Mutating a nanobody against an Escherichia coli DUF551 protein

The target, a DUF551 domain-containing protein from Escherichia coli: MPEFDGPTPVTPDGWISCSERMPNDAQWCVVNTEYGYYVQCWSEGQGWLGDDISIPKCDVINWMPLPEPPQG

The starting binder, a 117-residue nanobody: QVQLQESGGGLVQPGGSLRLSCAASGSTSSILLMGWYRQAPGKQRELVAAILSGGNTVYADSVKGRFTISRDNAKNTVYLQMNSLKPEDTAVYYCTALDPLLSVFYWGQGTQVTVSS

Here is the predicted structure of the unmutated complex.
Amino acid sequence: MPEFDGPTPVTPDGWISCSERMPNDAQWCVVNTEYGYYVQCWSEGQGWLGDDISIPKCDVINWMPLPEPPQG
Amino acid sequence: QVQLQESGGGLVQPGGSLRLSCAASGSTSSILLMGWYRQAPGKQRELVAAILSGGNTVYADSVKGRFTISRDNAKNTVYLQMNSLKPEDTAVYYCTALDPLLSVFYWGQGTQVTVSS
Repeated sequence: MPEFDGPTPVTPDGWISCSERMPNDAQWCVVNTEYGYYVQCWSEGQGWLGDDISIPKCDVINWMPLPEPPQG
Repeated sequence: QVQLQESGGGLVQPGGSLRLSCAASGSTSSILLMGWYRQAPGKQRELVAAILSGGNTVYADSVKGRFTISRDNAKNTVYLQMNSLKPEDTAVYYCTALDPLLSVFYWGQGTQVTVSS
């Protein structure tokens, strides 16, 4: 553990590691892979699903949920 | 900061077409995703279409084959061509853009699309 005069906890940057947790079923996400970024929907029974290509679970490094739109 | 300005909404008869535009201005160099959401009266907001800077697209099942998203990276502008419009497409359409370096989604103020006889 690093010692410093006022630790700031690591703030989430919105990207979530697949090794930490997966999104809820039917959640649209941007996924990060070594080949680039893709928009995918997570399906608990089928894995990542996209329109043109579905990214294998093992190729996704981290993900960011698409946000809920403004409520106003 | 990024500002998004939508245009192209309006009133159209069933079977008609509209083209929405959304121009991004400001610090736009790292925008990865641009896209469209919509919210109809009494319904939850939903993703309509999104396009990445590399050209990859996704569409909601309800609009596939009728709507086409496209993007002009030089103008930082995203378009939504809406054909064969139905009354159930009536909604406020919101433009969004993602800056992945800042982990921020930007939103426009919305443009009303009304499909009615």

The site spans target strands carrying Trp28, Tyr37, Tyr38, Val39 and Met64, and loops carrying Trp15, Asp51, Leu66, Pro67 and Pro69. The binder's CDR1 meets target Tyr37, its CDR2 covers the region around Val39 and Asp51, and its CDR3 and framework lie along the stretch from Met64 to Pro69. Both chains are numbered sequentially, without an antibody scheme, and every mutation is in the binder. Nothing here is measured; all structures and outcomes are predicted. Each trial modifies the working design, meaning the best so far.

1. Does L33I with L52W damage the interface? Yes, predicted binding suffers greatly. In the starting binder, CDR2 Leu52 rests against target Tyr37, Tyr38 and Val39, while CDR1 Leu33 grazes target Val30, Val39 and Leu66. The variant cannot be placed reliably. Tryptophan may be too bulky here, though branching at position 33 could also contribute.

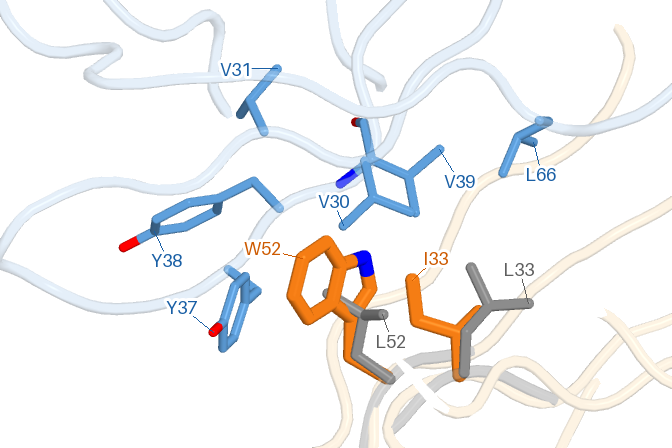
L33I and L52W overlaid on the earlier pose near target Val30, Tyr37 and Val39, with old side chains gray, new ones orange and target residues blue. Only one of the repeated predictions is pictured each time, with dashes for its possible hydrogen bonds; the text goes by what most predictions agree on, which may be fewer bonds.

2. Should I expect S103N to leave binding intact, or change it? The prediction leaves it intact. CDR3 Ser103 only skims the target around Asp13 to Trp15 and Met64, and asparagine settles against target Gly14. This seems to be an edge where either polar residue fits. Serine stays.

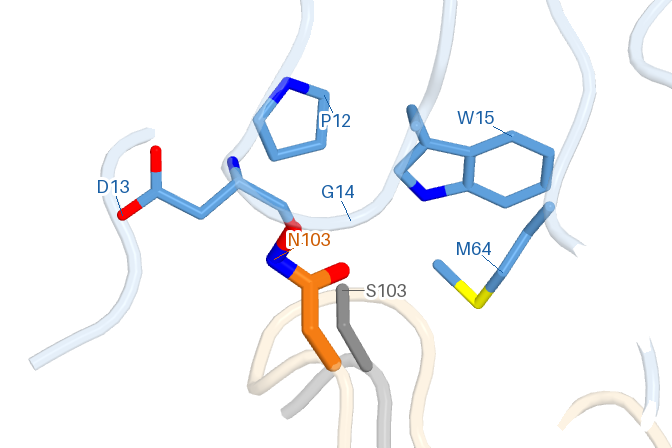
S103N beside target Asp13, Gly14 and Trp15.

3. Would ordering F105G give me a better binder? Yes, a better one is predicted, and it becomes the working design. CDR3 Phe105 lies against target Met64, Leu66 and Pro67, whereas glycine hardly reaches Pro67. Binder Leu33, Leu98 and Pro100 gain contact with target Leu66, Pro67 and Met64 respectively, although binder Tyr37 and Pro100 lose hydrogen bonds. Removing the ring may let its neighbors sit closer.

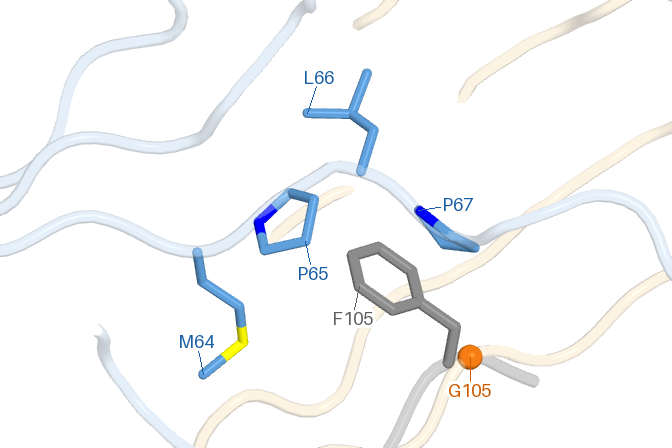
F105G beside target Met64, Leu66 and Pro67.

4. Should L98F with S103F be avoided? Yes, predicted binding drops sharply. In the working design's CDR3, Leu98 contacts target Met64 and Pro67, and Ser103 contacts target Asp13. No dependable binding arrangement emerges for the variant, perhaps because one or both rings crowd the loop.

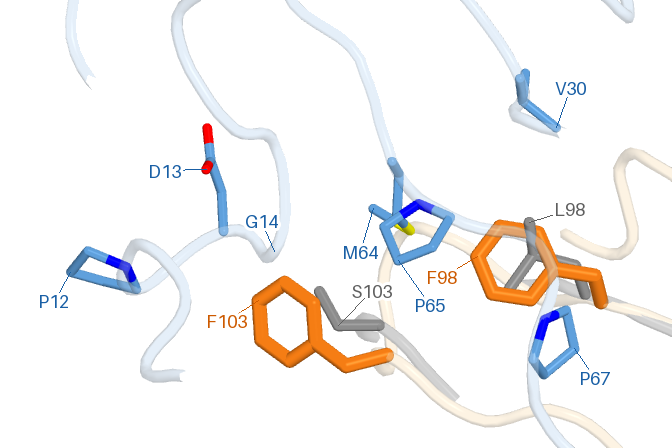
L98F and S103F near target Asp13, Met64 and Pro67.

5. Can you tell whether S103G with G105A harms the interface? Binding likely holds. Binder position 103 gives up its contact with target Asp13, while Ala105 reaches target Pro67. In the framework, Tyr37 regains a hydrogen bond and Trp107 loses one. These exchanges appear to cancel, and the working design is unchanged.

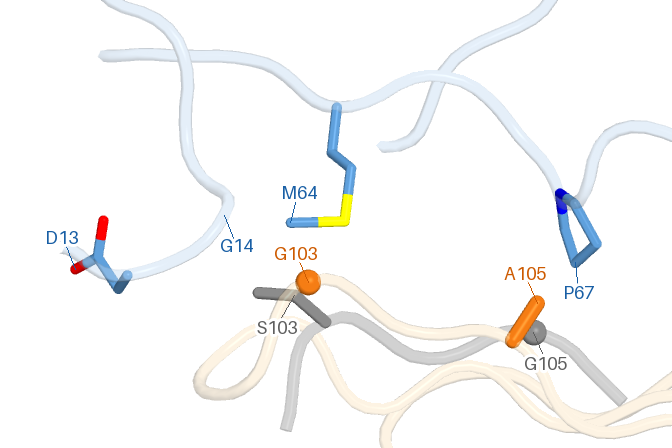
S103G and G105A near target Asp13, Gly14 and Pro67.

6. Should I expect L32D with N56F to preserve binding or change it? Expect a large change for the worse. Binder Leu32 and Asn56 lean on target Tyr37 and Tyr38 respectively, and the variant has no trustworthy placement. A carboxylate is a poor substitute for leucine against an aromatic ring, but added bulk at 56 could also be responsible.

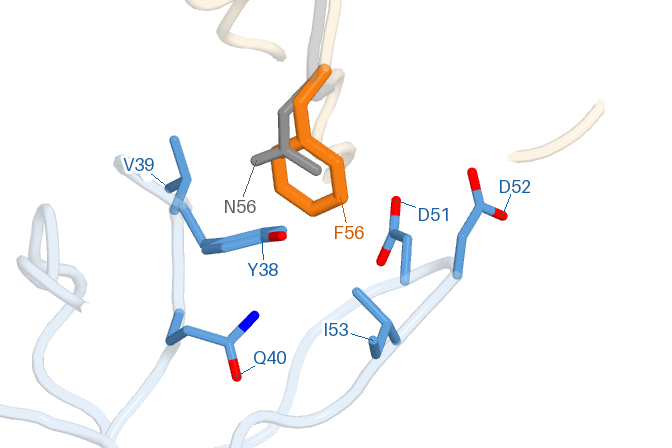
N56F overlaid on the earlier pose near target Tyr38, Val39 and Ile53.

7. Would L32V with Y59F improve on what I have? No, the modelled binder is worse. CDR1 Val32 still touches target Tyr37, and CDR2 Phe59 keeps the backbone hydrogen bond to target Asp51. The contacts do not explain the loss.

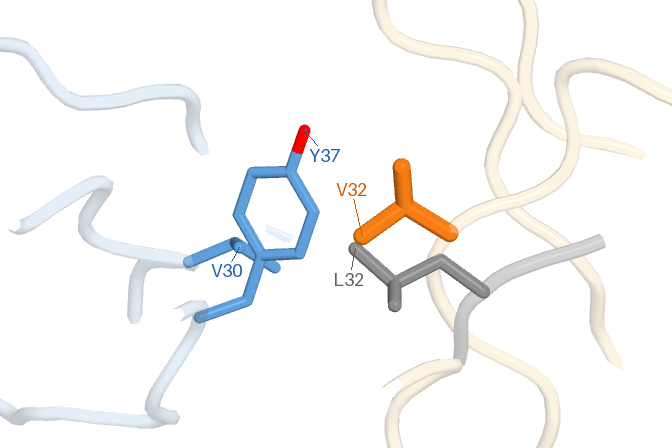
L32V beside target Val30 and Tyr37.

8. Should I avoid V58Q with P100L? Yes, computed binding drops. CDR2 Gln58 keeps valine's contacts with target Trp28, Val39 and Asp51, adding Gly50 and a hydrogen bond to the Asp51 backbone. CDR3 Leu100 keeps target Trp15 but trades Met64 for Tyr37. The cost may come from putting an amide on a greasy patch, or from losing proline's compact fit.

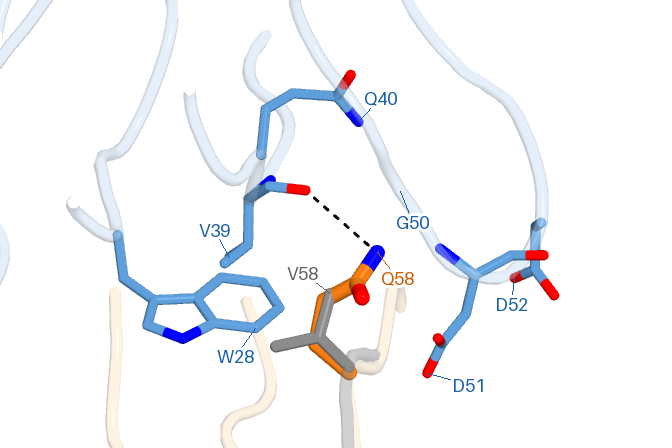
V58Q among target Trp28, Val39, Gly50 and Asp51.

9. Does P100L with G105F weaken the interface? Yes, binding likely suffers. Binder Leu100 again leaves target Met64 for Tyr37, and the restored Phe105 presses on target Leu66 and Pro67. The binder shifts, gaining some framework contacts while its Arg45, Asn56 and Leu98 each lose packing. This fits the earlier preference for glycine over phenylalanine, though leucine may share the blame.

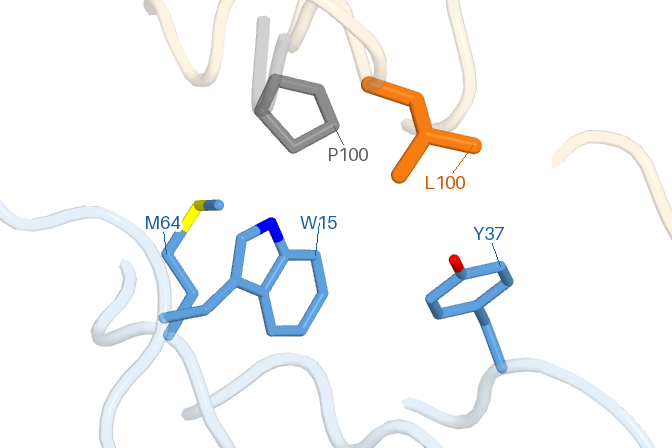
P100L beside target Trp15, Tyr37 and Met64.

10. Will L33Y with P100F leave binding as it is, or alter it? It is predicted to become much worse. Binder position 33 keeps target Leu66 but exchanges Val30 for Val39 and Pro67. Binder position 100 keeps target Trp15 but exchanges Met64 for Val30 and Tyr37. Both rings find hydrophobic partners, so shape is the likelier problem.

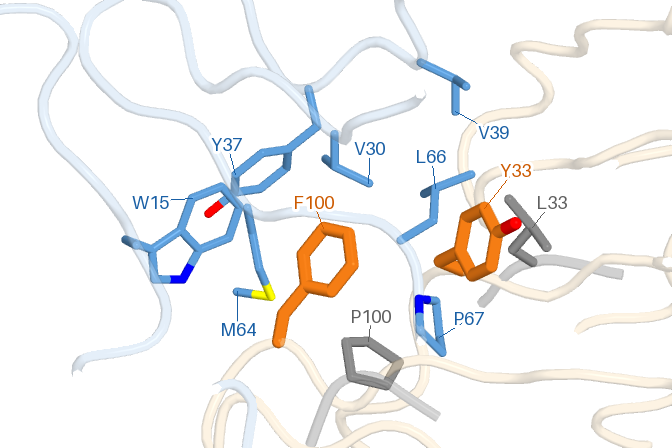
L33Y and P100F among target Trp15, Val30, Tyr37 and Leu66.

11. Would ordering T57S with Y59R get me a better binder? Yes, by prediction, and both mutations join the working design. In CDR2, position 57 only brushes target Asp51 before and after. Binder Arg59 retains the backbone hydrogen bond to that aspartate and adds a salt bridge with it. Complementary charge is a plausible reason, but neither mutation is tested alone.

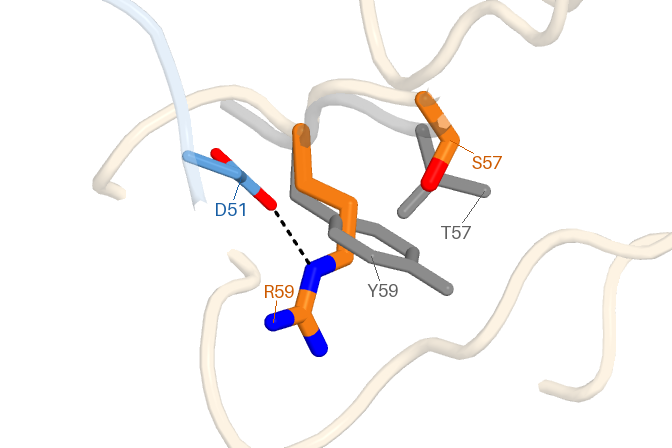
T57S and Y59R beside target Asp51.

12. Is L32S with S103L a pair to avoid? Yes, predicted binding falls steeply, with no convincing fit to the target. Beforehand, binder Leu32 sits against target Tyr37, and binder Ser103 hydrogen-bonds to the backbone of target Gly14. Serine offers little hydrophobic surface and leucine has no hydroxyl, so either mutation could matter.

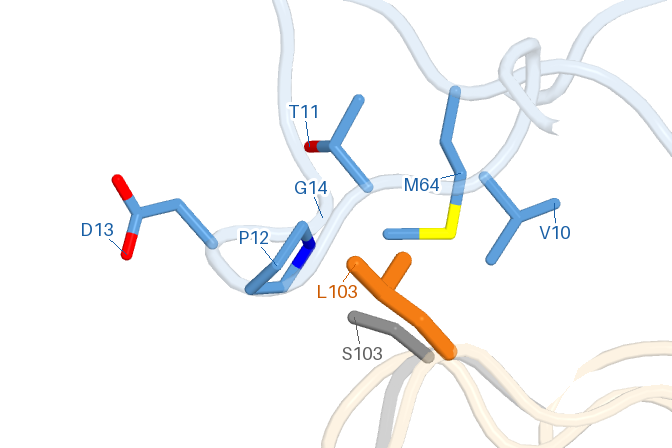
S103L overlaid on the earlier pose near target Pro12, Asp13 and Gly14.

13. Would A50V with L52V damage the interface? No, it likely benefits binding, and both are carried forward. In CDR2, Ala50 scarcely reaches target Leu66, whereas valine nestles against both Val39 and Leu66. Binder Val52 draws back from the strands that leucine covered, and binder Leu32 gains target Trp15. Redistributing bulk may improve the fit, even though binder Leu47 loses target Leu66 and the Arg59 salt bridge disappears.

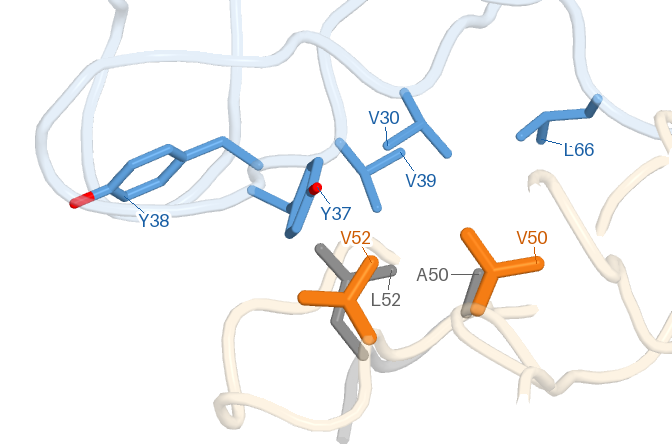
A50V and L52V near target Val30, Tyr37, Val39 and Leu66.

14. Should I expect N56V to leave binding intact, or change it? Expect a change for the worse. CDR2 Asn56 now touches target Tyr38 and hydrogen-bonds to the backbone of target Val39. Valine keeps the ring contact, but its side chain cannot form that bond, which probably explains the decline.

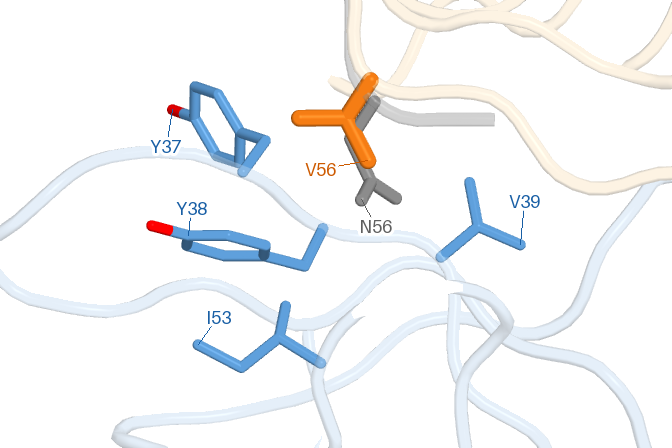
N56V beside target Tyr38 and Val39.

15. Would L98Y with G105M give me a better binder? No, a far worse one is predicted. Both CDR3 positions keep their partners, target Met64 and Pro67 for 98 and Pro67 for 105. However, binder Leu33, Val50 and Trp107 lose target Val30, Leu66 and Pro67 respectively. The larger side chains may prop the surfaces apart, outweighing the return of binder Arg59's salt bridge.

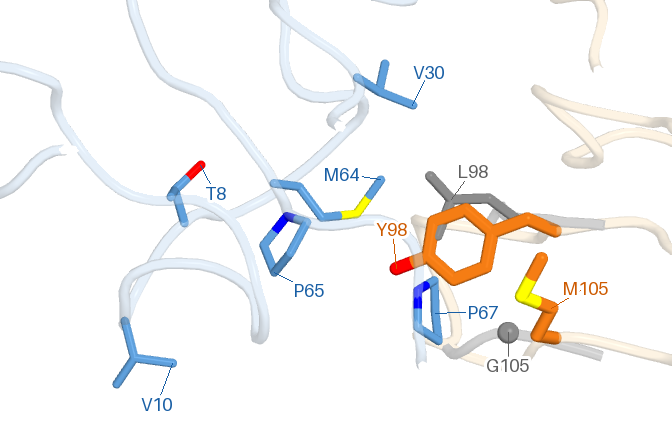
L98Y and G105M near target Met64, Pro65 and Pro67.

16. Should L98F with P100L be avoided? Yes, modelled binding drops a long way. Binder Phe98 keeps target Met64 and Pro67, but binder Leu100 again swaps target Met64 for Tyr37. In CDR1, Leu32 loses target Trp15 and Leu33 loses target Val30, suggesting that a bulkier CDR3 disturbs the neighboring loop.

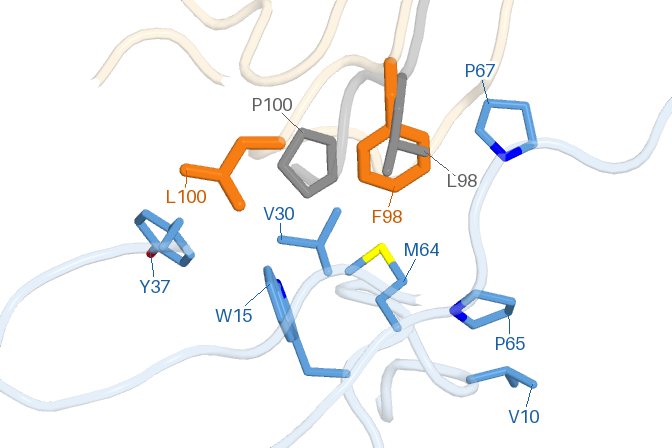
L98F and P100L among target Trp15, Tyr37, Met64 and Pro67.

17. Does S57A with P100S hurt the interface? No, binding likely holds, and the working design stays. Binder Ala57, like serine, only grazes target Asp51, while binder Ser100 preserves proline's contacts with target Trp15 and Met64. Small size may therefore matter more at 100 than the proline ring itself.

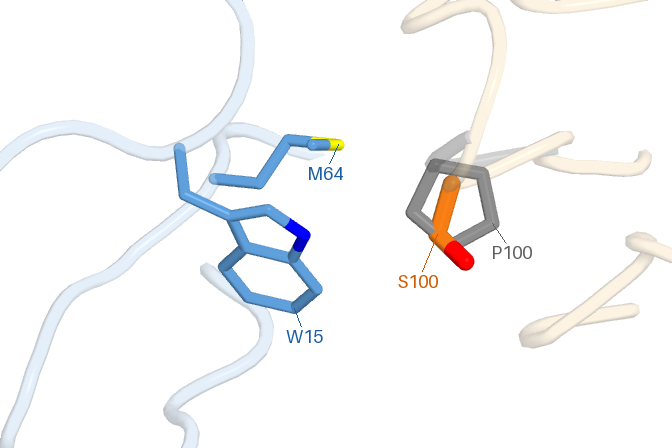
P100S beside target Trp15 and Met64.

The best design overall carries A50V, L52V, T57S, Y59R and F105G, and is predicted to bind far better than the start, with a confidently modelled interface: QVQLQESGGGLVQPGGSLRLSCAASGSTSSILLMGWYRQAPGKQRELVAVIVSGGNSVRADSVKGRFTISRDNAKNTVYLQMNSLKPEDTAVYYCTALDPLLSVGYWGQGTQVTVSS

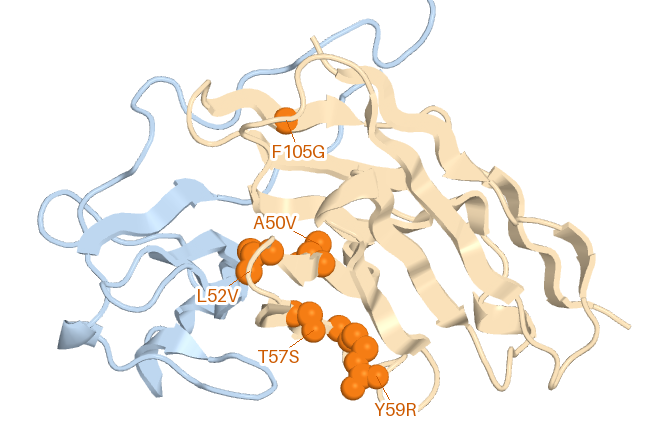
The final complex, with the target pale blue, the binder pale orange and side chains that differ from the start as orange spheres.

The predictions favor moderately sized aliphatic side chains on this largely hydrophobic site. Binder Leu32 covers target Trp15 and Tyr37; binder Leu33 and Val50 share target Val30, Val39 and Leu66; and binder Leu98 covers target Met64 and Pro67. Binder Leu47 and Val58 meet target Trp28, while framework Arg45 and Trp107 hold the target loop around Pro69.

Polar groups are favored where they have partners: binder Asn56 at the target's Val39 backbone, and binder Lys64 and probably Arg59 at target Asp51. Small residues suit CDR3, with proline or serine at 100 and glycine or alanine at 105.

The predictions disfavor phenylalanine at binder position 105 and valine at 56, each compared alone. On the weaker evidence of paired mutations, they also disfavor aromatics at 33, 52, 56 and 98, large hydrophobic residues at 100 and 103, glutamine at 58, and shorter or polar residues at 32.